Design review of a nanobody against Arabidopsis ORC2

The target is origin of replication complex subunit 2 (ORC2) from Arabidopsis thaliana.

Target sequence: MEDIENIEEDEYGFSRNYFLAKELGGASKRSAHKLSDIHIVDEQELRETASTIEMKHSKEISELMSDYKTMYSKWVFELRCGFGLLMYGFGSKKALVEDFASASLTDYSVVVINGYLPSVNLKQVLLALAELLSELLKCKRKSSGSLSKGQETFPSRSMDDILSFLHGPQSGDKDCFICVVVHNIDGPALRDPESQQTLARLSSCSHIRLVASIDHVNAPLLWDKKMVHKQFNWLWHHVPTFAPYNVEGVFFPLVLAQGSTAQTAKTAAIVLQSLTPNGQNVFKILAEYQLSHPDEDGMPTDDLYSASRERFFVSSQVTLNSHLTEFKDHELVKTKRNSDGQECLNIPLTSDAIRQLLLDLNQ

Starting nanobody, numbered sequentially rather than by an antibody scheme: QVQLQESGGGLVQPGGSLRLSCAASGFTFSYYAMYWVRQAPEKGLEWVSTISTGGGSTYYADSVKGRFTVSRDNAKNTLYLQMNSLKPEDAAQYYCARGEPGFYILTKAPRYMDVRGQGTQVTVSS

Folding the sequences together gives this model.
Amino acid sequence: MEDIENIEEDEYGFSRNYFLAKELGGASKRSAHKLSDIHIVDEQELRETASTIEMKHSKEISELMSDYKTMYSKWVFELRCGFGLLMYGFGSKKALVEDFASASLTDYSVVVINGYLPSVNLKQVLLALAELLSELLKCKRKSSGSLSKGQETFPSRSMDDILSFLHGPQSGDKDCFICVVVHNIDGPALRDPESQQTLARLSSCSHIRLVASIDHVNAPLLWDKKMVHKQFNWLWHHVPTFAPYNVEGVFFPLVLAQGSTAQTAKTAAIVLQSLTPNGQNVFKILAEYQLSHPDEDGMPTDDLYSASRERFFVSSQVTLNSHLTEFKDHELVKTKRNSDGQECLNIPLTSDAIRQLLLDLNQ
Amino acid sequence: QVQLQESGGGLVQPGGSLRLSCAASGFTFSYYAMYWVRQAPEKGLEWVSTISTGGGSTYYADSVKGRFTVSRDNAKNTLYLQMNSLKPEDAAQYYCARGEPGFYILTKAPRYMDVRGQGTQVTVSS
């Protein structure tokens, strides 16, 4: 193995040590605030550095991936023992985890969750797992005593009911499990407490095993002690890949190797494309205002309402507020006060990113 | 409008080959796992193959394993199925399908498959 660690500057070790410190010492408010500030400035510098590393060291990176392949059998053994696998390290881990699943989990059902997307329908994931588990245990036709109620009620069951089914005593065969791969368990689709609670309960099912990746230094803040020690039961694997975030980076602002300004604008455009046409047009008014007034702290909310109503994109303040709530929920817009104390709306993107976003929306 | 359009079917002799294409539009193709399914007369839909979002992982039904190859070109928004050593049992209407956004089943037929196109007919006759 070539000495890849000697090529890595001590600065890249910061993320690894930060994850370890947070895991051992617990959360810190100052760390979260400082990390947010570092993300904006450091991301651009880190992206440029990561691209340079990949160009210079492609052979060494390929040898590193080959070394990870030698660990696949150990990872399968750990899954069979009941552990969750948590992959962390610099660079996209998507290709590595997919290669592991396709090479070593061929005898298992594998469900892949893309946590880097804006949303994931976890109820549908649970329904799919319930169906797979029923097939796996081969008991769907022979349990005559309580059988008749199970299949007809799956689509109507609450998530709690489906999870209870997954937890039920099913079989004594401990080598019989379904693997759930979660790309970016810390991603926007999954970072809310309810989603994490659902995944933790899923992880505690005897026939379910998780393999997950994380990229945010604050990922351990998603879990309390019960989730970590009794439900997820993580084994932490440091697997730096130095791979670009070609897929994840479109949706998910990562600490390292985030894309260019155009990739940030593409992430916003994808979210906006999921919104109504009137919502998109309201956003365009704000974006054009911000480009025309670079010295201002954003567009006053009253001005946005007036402009949107004049163009018939909204009929009431209630309708505008609905769109604004959606923008804020997706982090497309922030509220701030100008020097006069008026509430203003601001798109937290550079002018170049906003221009690219408008070009993408007009396609 | 989400659109999937299959092409490339036709009449072929047993042992022959065909290459099916599926042109996708109206959505971000690269973010979805894609599937090939088929329907023979008087039968339900049968899953044929799965391909991951990036094309790095492929899976096949046992009945076609080793004979069919799925691929995708995300720059062209196109899904392909190369079918070799065709058998009379492969005769069917072939469809491409889009998976549910956000998750997919890597090694088995998915619970949900979004079939939108007319399909393309594959006929195998001696």

Nothing here is measured in a laboratory: every structure and outcome is a computed prediction.

1. Changing the binder's glutamate 100 to asparagine and phenylalanine 103 to glutamate leaves the prediction about level. In CDR3, both positions stop packing against target Gln124, and position 103 also loses target Ile113. New contacts, including CDR1 against target Gln273, may compensate. The starting design remains the current lead.

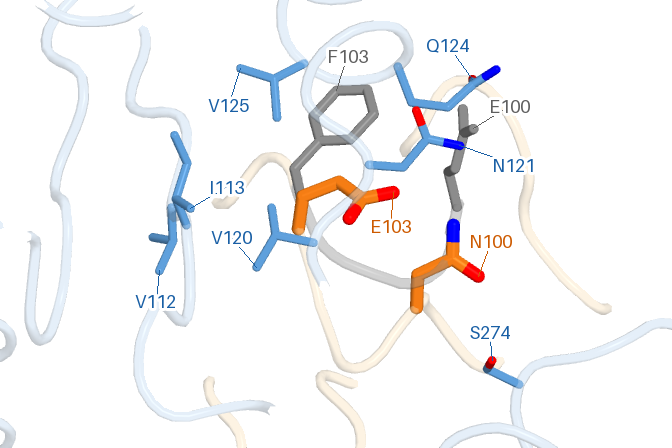
Phenylalanine 103 to glutamate and glutamate 100 to asparagine near target Gln124 and Val125, with old side chains gray, new ones orange and target residues blue. The close-ups each come from a single predicted structure, whose polar contacts are dashed; the text goes by what most predictions agree on, which may be fewer bonds.

2. Glutamate 100 to threonine, glycine 102 to glutamine and lysine 108 to valine are together predicted to be harmless. Gln102 keeps the backbone bond to target Asn114 and adds a hydrogen bond to target Gln124, perhaps offsetting position 108's lost salt bridge to target Glu135.

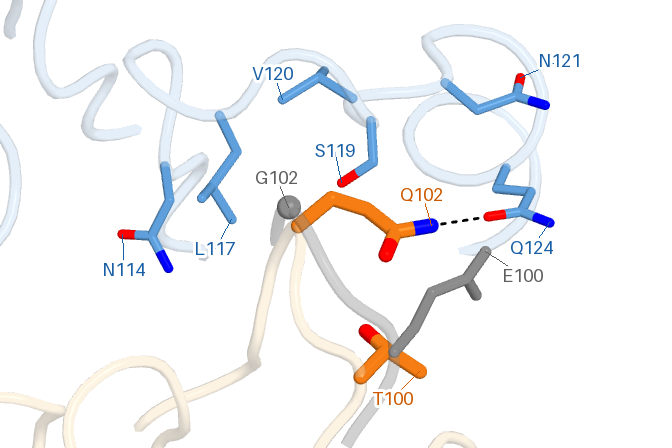
Glycine 102 to glutamine and glutamate 100 to threonine near target Asn114 and Gln124.

3. Serine 57 to threonine, alanine 61 to lysine and tyrosine 112 to tryptophan roughly tie with the current lead. Thr57 in CDR2 turns a glancing contact with target Glu98 into packing and a hydrogen bond, while the other two positions find no lasting partner.

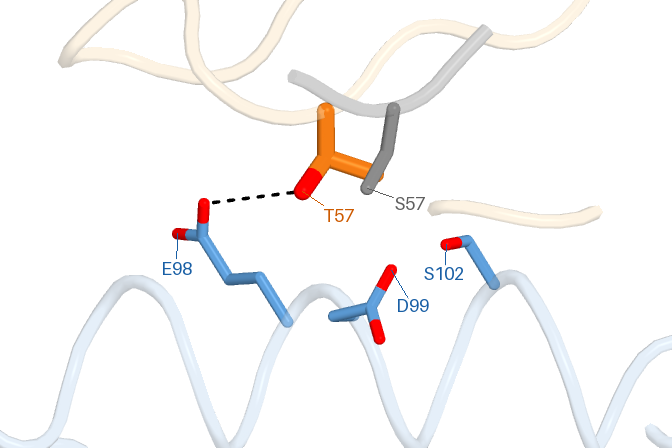
Serine 57 to threonine beside target Glu98 and Ser102.

4. Serine 57 to threonine, alanine 61 to lysine and arginine 111 to serine make little predicted difference. Arg111 in CDR3 lies along a target helix and pairs with its Glu131, which serine only grazes. Those extensive arginine contacts appear dispensable.

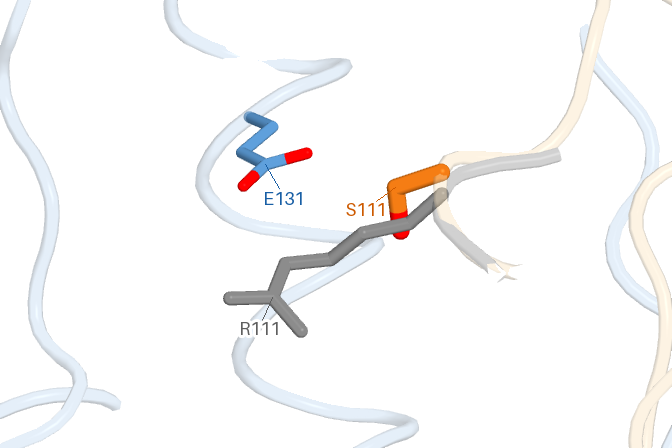
Arginine 111 to serine by target Glu131, with the old binder overlaid on the new pose.

5. With glycine 56 to arginine, alanine 61 to lysine and arginine 111 to serine, the candidate comes out ahead in the prediction and becomes the current lead. Arg56 reaches target Ala95 where glycine has no partner, and Ser111 hydrogen-bonds to target Glu131. Framework Lys61 stays out of the interface.

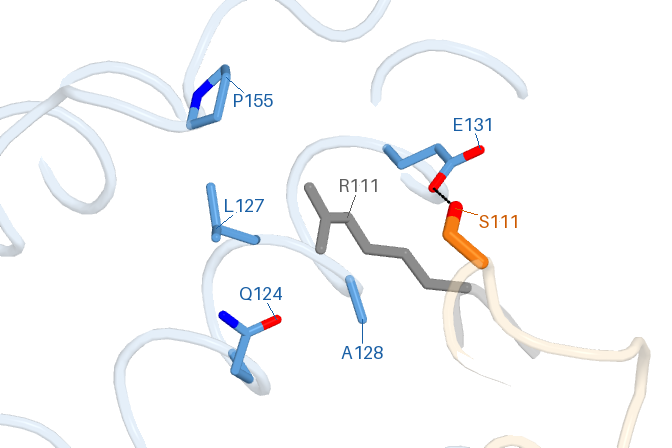
Arginine 111 to serine near target Gln124, Leu127 and Glu131.

6. Tyrosine 31 to leucine, arginine 56 to glycine and serine 57 to valine give a candidate predicted to bind worse. Leu31 in CDR1 still meets target Phe251, but the contact with target Ala95 disappears. Val57 trades serine's hydrogen bond to the backbone of target Glu98 for packing.

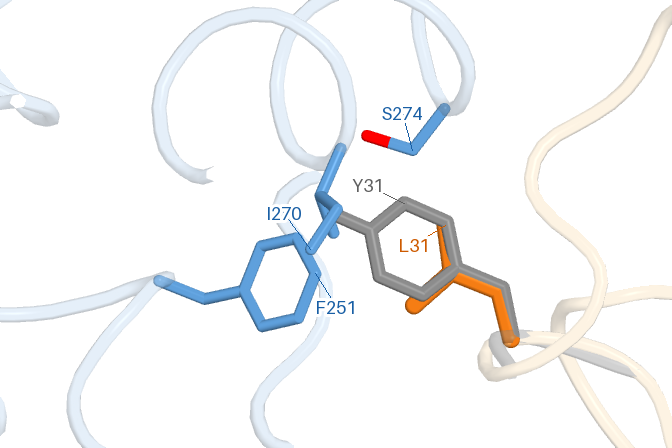
Tyrosine 31 to leucine, overlaid near target Phe251 and Ile270.

7. Arginine 56 to glycine, serine 57 to threonine and glycine 99 to valine are collectively inferior by the score. Thr57 bonds to target Glu98, and Val99 makes no steady contact. As in candidate 6, position 56 lets go of target Ala95, a possible shared cause.

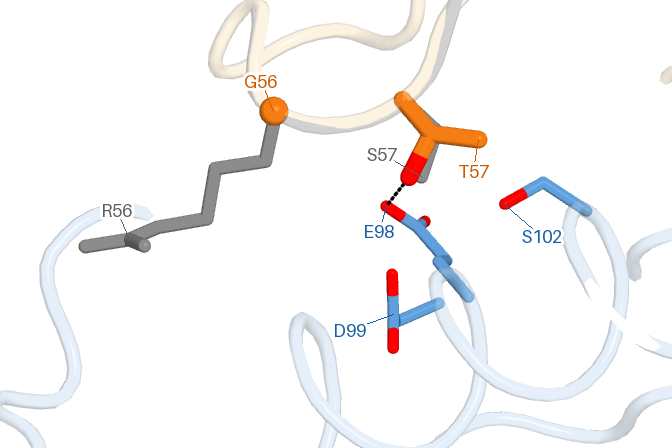
Serine 57 to threonine and arginine 56 to glycine, overlaid near target Glu98.

8. Arginine 56 to glycine alone is predicted to destabilize the complex. This isolates the arginine as useful in the current lead, probably because its long side chain spans the gap to target Ala95.

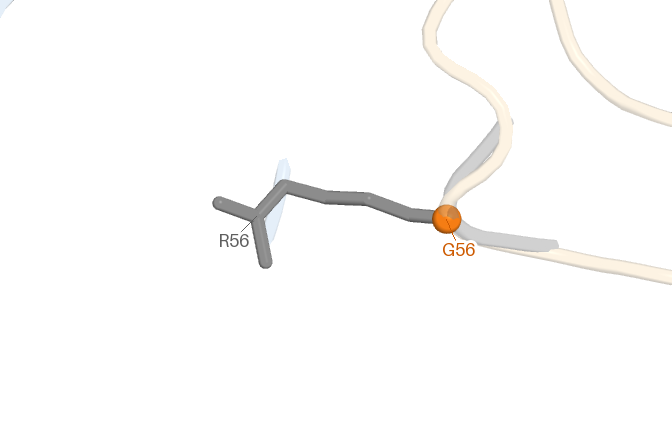
Arginine 56 to glycine in overlay, with no target residue near enough to draw.

9. Arginine 56 to tyrosine, serine 57 to glutamine and tyrosine 59 to arginine come out behind in the prediction. Tyr56 and Gln57 add hydrogen bonds to target Asn246 and Ser102, respectively. However, position 59 loses its bond to the backbone of target Ala101, and CDR3 sheds hydrophobic contacts that may matter more.

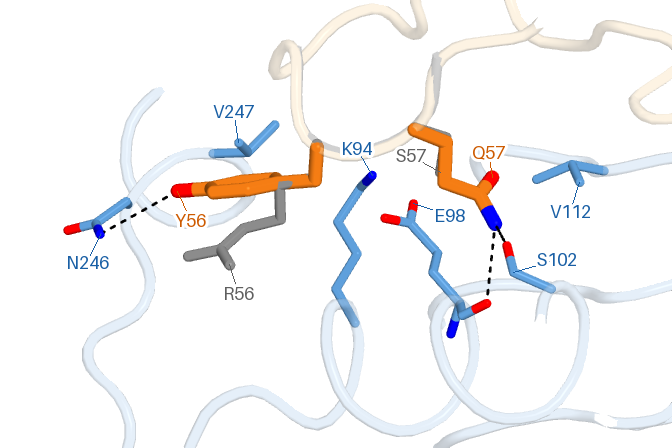
Arginine 56 to tyrosine and serine 57 to glutamine, overlaid near target Glu98, Ser102 and Asn246.

10. Arginine 56 to histidine, tyrosine 59 to serine, glycine 102 to serine and lysine 108 to tyrosine are predicted to be very harmful as a set. The old residues engage target Ala95, Ala101, Asn114 and Glu135. The changed binder cannot be placed reliably, so contacts cannot identify a cause.

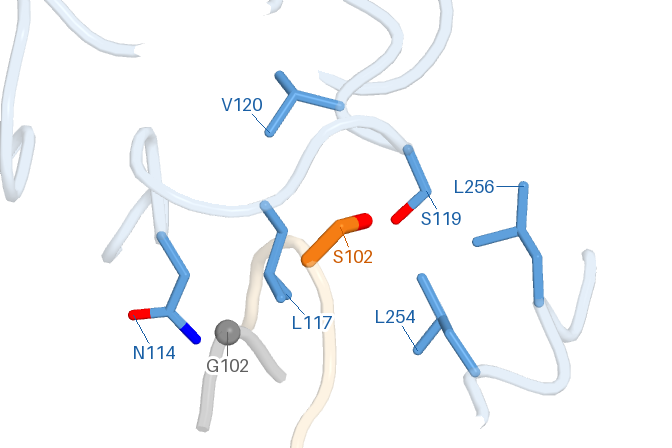
Glycine 102 to serine, overlaid near target Asn114 and Val120.

11. Tyrosine 31 to leucine, arginine 56 to glycine, serine 57 to valine, lysine 108 to arginine and tyrosine 112 to tryptophan come out slightly ahead in the prediction, and all enter the current lead. Arginine's broad charged tip pairs with target Glu131 and Glu135, where lysine reaches only the latter. Trp112 covers target Leu127 and Ala128, which tyrosine leaves free. These two changes alone separate this candidate from candidate 6, so they share the credit.

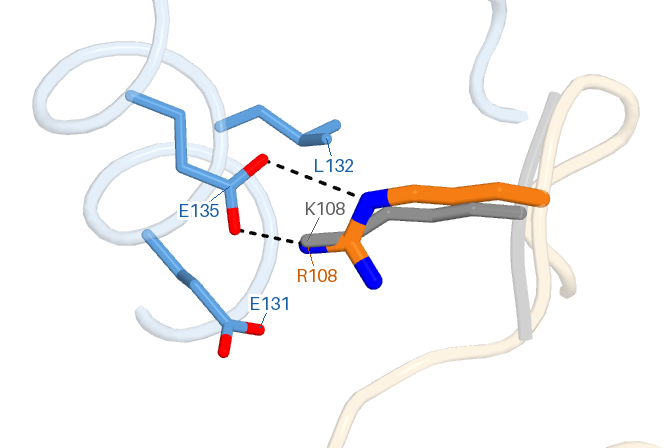
Lysine 108 to arginine beside target Glu131, Leu132 and Glu135.

12. With threonine 28 to isoleucine, arginine 108 to lysine and alanine 109 to lysine, the candidate is predicted to bind far worse. Position 108 abandons both glutamates for target Ser109, while Ile28 and Lys109 engage nothing steadily. Lys108 reaches target Glu135 in other candidates, so the neighboring change may be disturbing the loop.

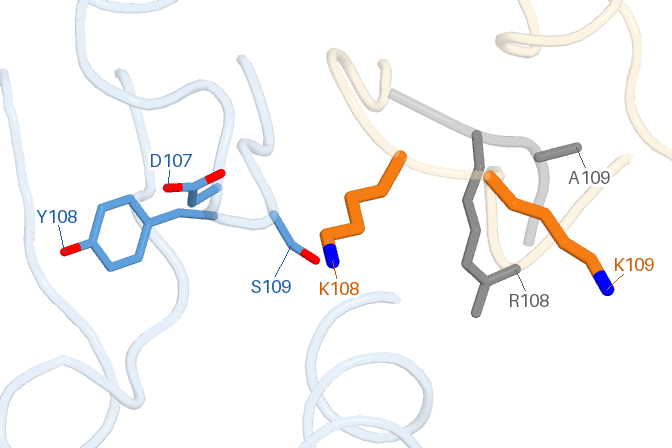
Arginine 108 to lysine and alanine 109 to lysine, overlaid near target Tyr108 and Ser109.

13. Threonine 53 to aspartate is predicted to stabilize the complex and joins the current lead. In CDR2, a hydrogen bond to target Lys94 becomes a salt bridge. That attraction apparently outweighs the like charge of nearby target Glu98.

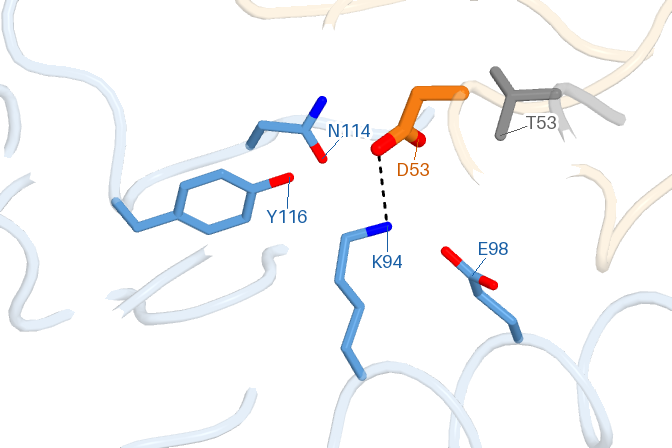
Threonine 53 to aspartate near target Lys94 and Glu98.

14. Aspartate 53 to threonine, leucine 106 to methionine and arginine 108 to lysine yield a candidate that is inferior by the score. Met106 adds contact with target Ala101, but the salt bridge to target Lys94 goes, a plausible cost given candidate 13. The binder also shifts and loses CDR1 contacts.

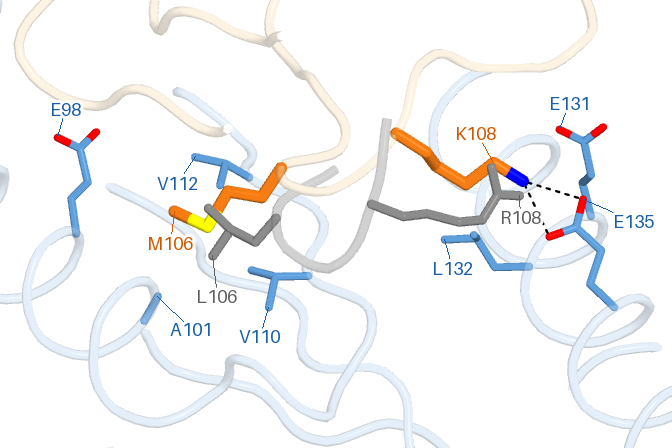
Leucine 106 to methionine and arginine 108 to lysine near target Val110 and Glu135.

15. Leucine 106 to methionine by itself is predicted to be helpful and is carried forward. The backbone bond to target Val110 persists, while the side chain exchanges target Val112 for Ala101 and Ser102, a helix surface that methionine's length and flexibility may suit. Binder framework residues Val37 and Leu45 also pick up target Leu147.

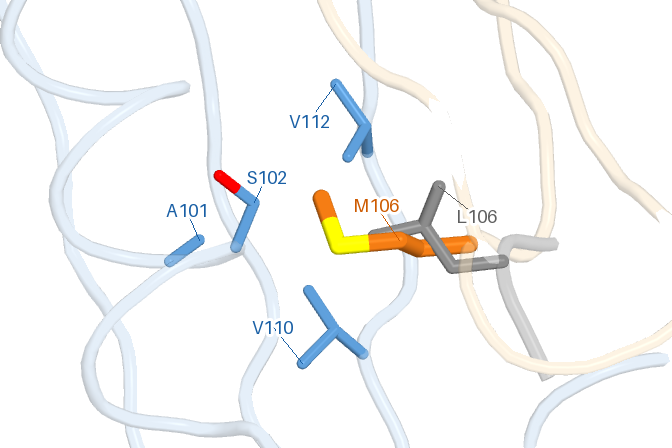
Leucine 106 to methionine among target Ala101, Ser102 and Val110.

16. Aspartate 53 to threonine, valine 57 to isoleucine and methionine 106 to leucine fall far behind in the prediction. The binder moves, losing the salt bridge to target Lys94, methionine's helix contacts and the hold on target Leu147. Undoing two favorable changes probably explains this, leaving Ile57 hard to judge.

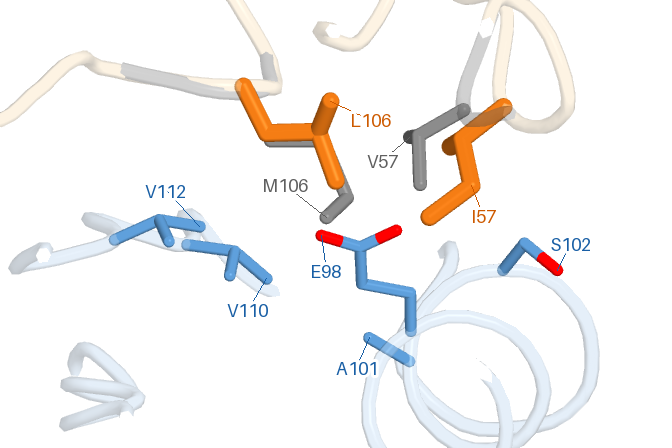
Methionine 106 to leucine and valine 57 to isoleucine near target Glu98, Ser102 and Val110.

17. Phenylalanine 103 to leucine with isoleucine 105 to tyrosine is predicted to be harmful. The smaller Leu103 loses target Ile113 and Ala128. Tyr105 retains isoleucine's packing and adds hydrogen bonds, yet the binder shifts and releases target Leu147. The original pair may fit this hydrophobic surface better.

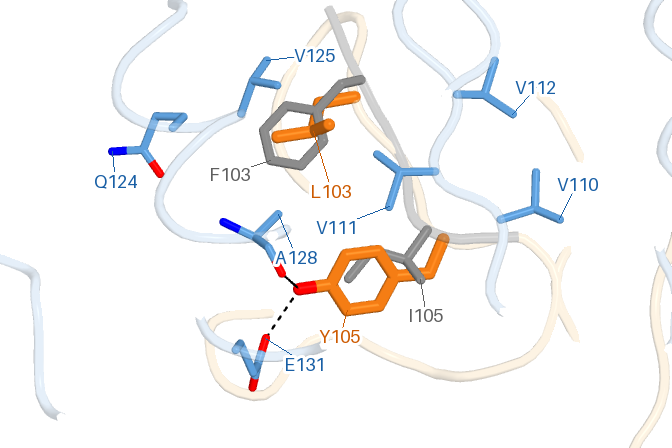
Phenylalanine 103 to leucine and isoleucine 105 to tyrosine near target Val125 and Ala128.

18. Glycine 54 to serine plus arginine 108 to lysine is slightly inferior by the score. Ser54 finds no partner, and Lys108 keeps the salt bridge to target Glu135 but not Glu131. That loss, or the framework's release of target Leu147, may account for the small decline.

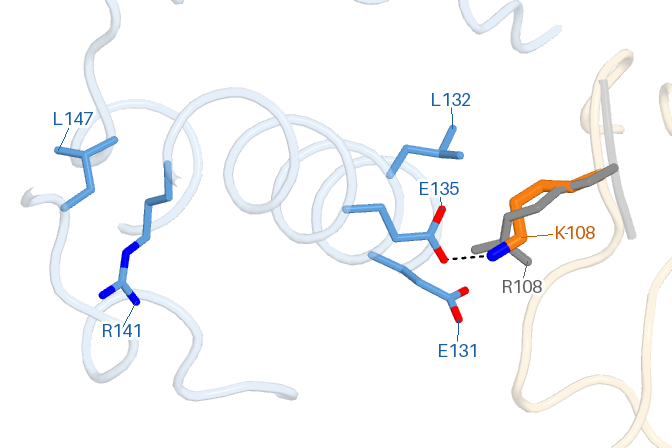
Arginine 108 to lysine near target Glu131, Glu135 and Leu147.

19. Aspartate 53 to glutamate with arginine 108 to lysine is predicted to be about neutral and is not adopted. Position 53 swaps its salt bridge with target Lys94 for a hydrogen bond to target Asn114. Position 108 loses target Glu131, and contact with target Leu147 thins. The contacts do not explain why this costs so little.

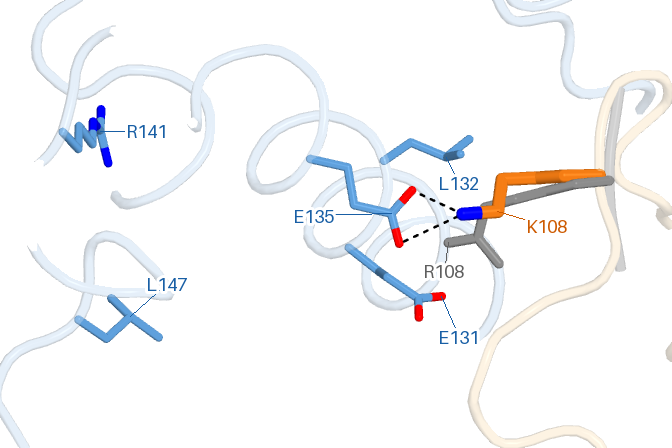
Arginine 108 to lysine with target Glu131, Leu132 and Glu135.

The best design is candidate 15, which is predicted to bind far better than the start and has a confidently modelled interface. It carries Leu31, Asp53, Val57, Lys61, Met106, Arg108, Ser111 and Trp112.

Final sequence: QVQLQESGGGLVQPGGSLRLSCAASGFTFSLYAMYWVRQAPEKGLEWVSTISDGGGVTYYKDSVKGRFTVSRDNAKNTLYLQMNSLKPEDAAQYYCARGEPGFYIMTRAPSWMDVRGQGTQVTVSS

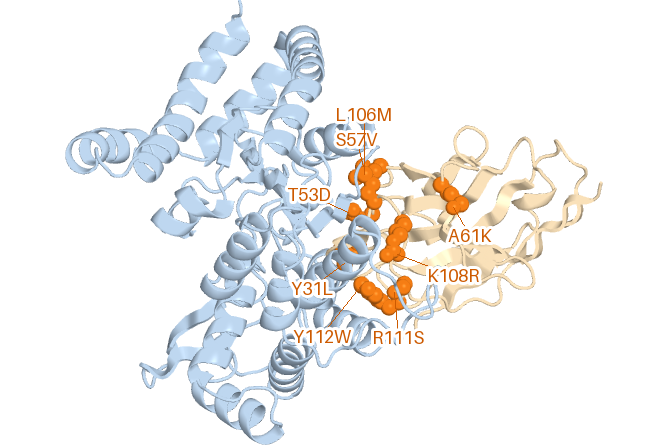
The whole final complex, with the target pale blue, the binder pale orange and side chains that differ from the start as orange spheres.

The predictions favor a CDR3 whose backbone at positions 102, 104 and 106 pairs with target Asn114, Val112 and Val110. Around that strand they favor hydrophobic side chains: Phe103 and Ile105 against the target surface that includes Val125, Ala128 and Leu132, and a flexible Met106 reaching target Ala101 and Ser102.

On either side, they favor complementary charge. Position 53 does well with an acid near target Lys94, best supported as aspartate. Position 108 suits a basic residue facing target Glu131 and Glu135. Arginine there is favored jointly with Trp112, although lysine is sometimes tolerated. Arg56 helps an earlier lead but is untested in the final one.

The predictions argue against combinations that return position 53 to threonine, shrink Phe103 while enlarging Ile105, or place lysines at both 108 and 109. Extra hydrogen bonds are a poor guide when they come at the expense of CDR3's hydrophobic packing.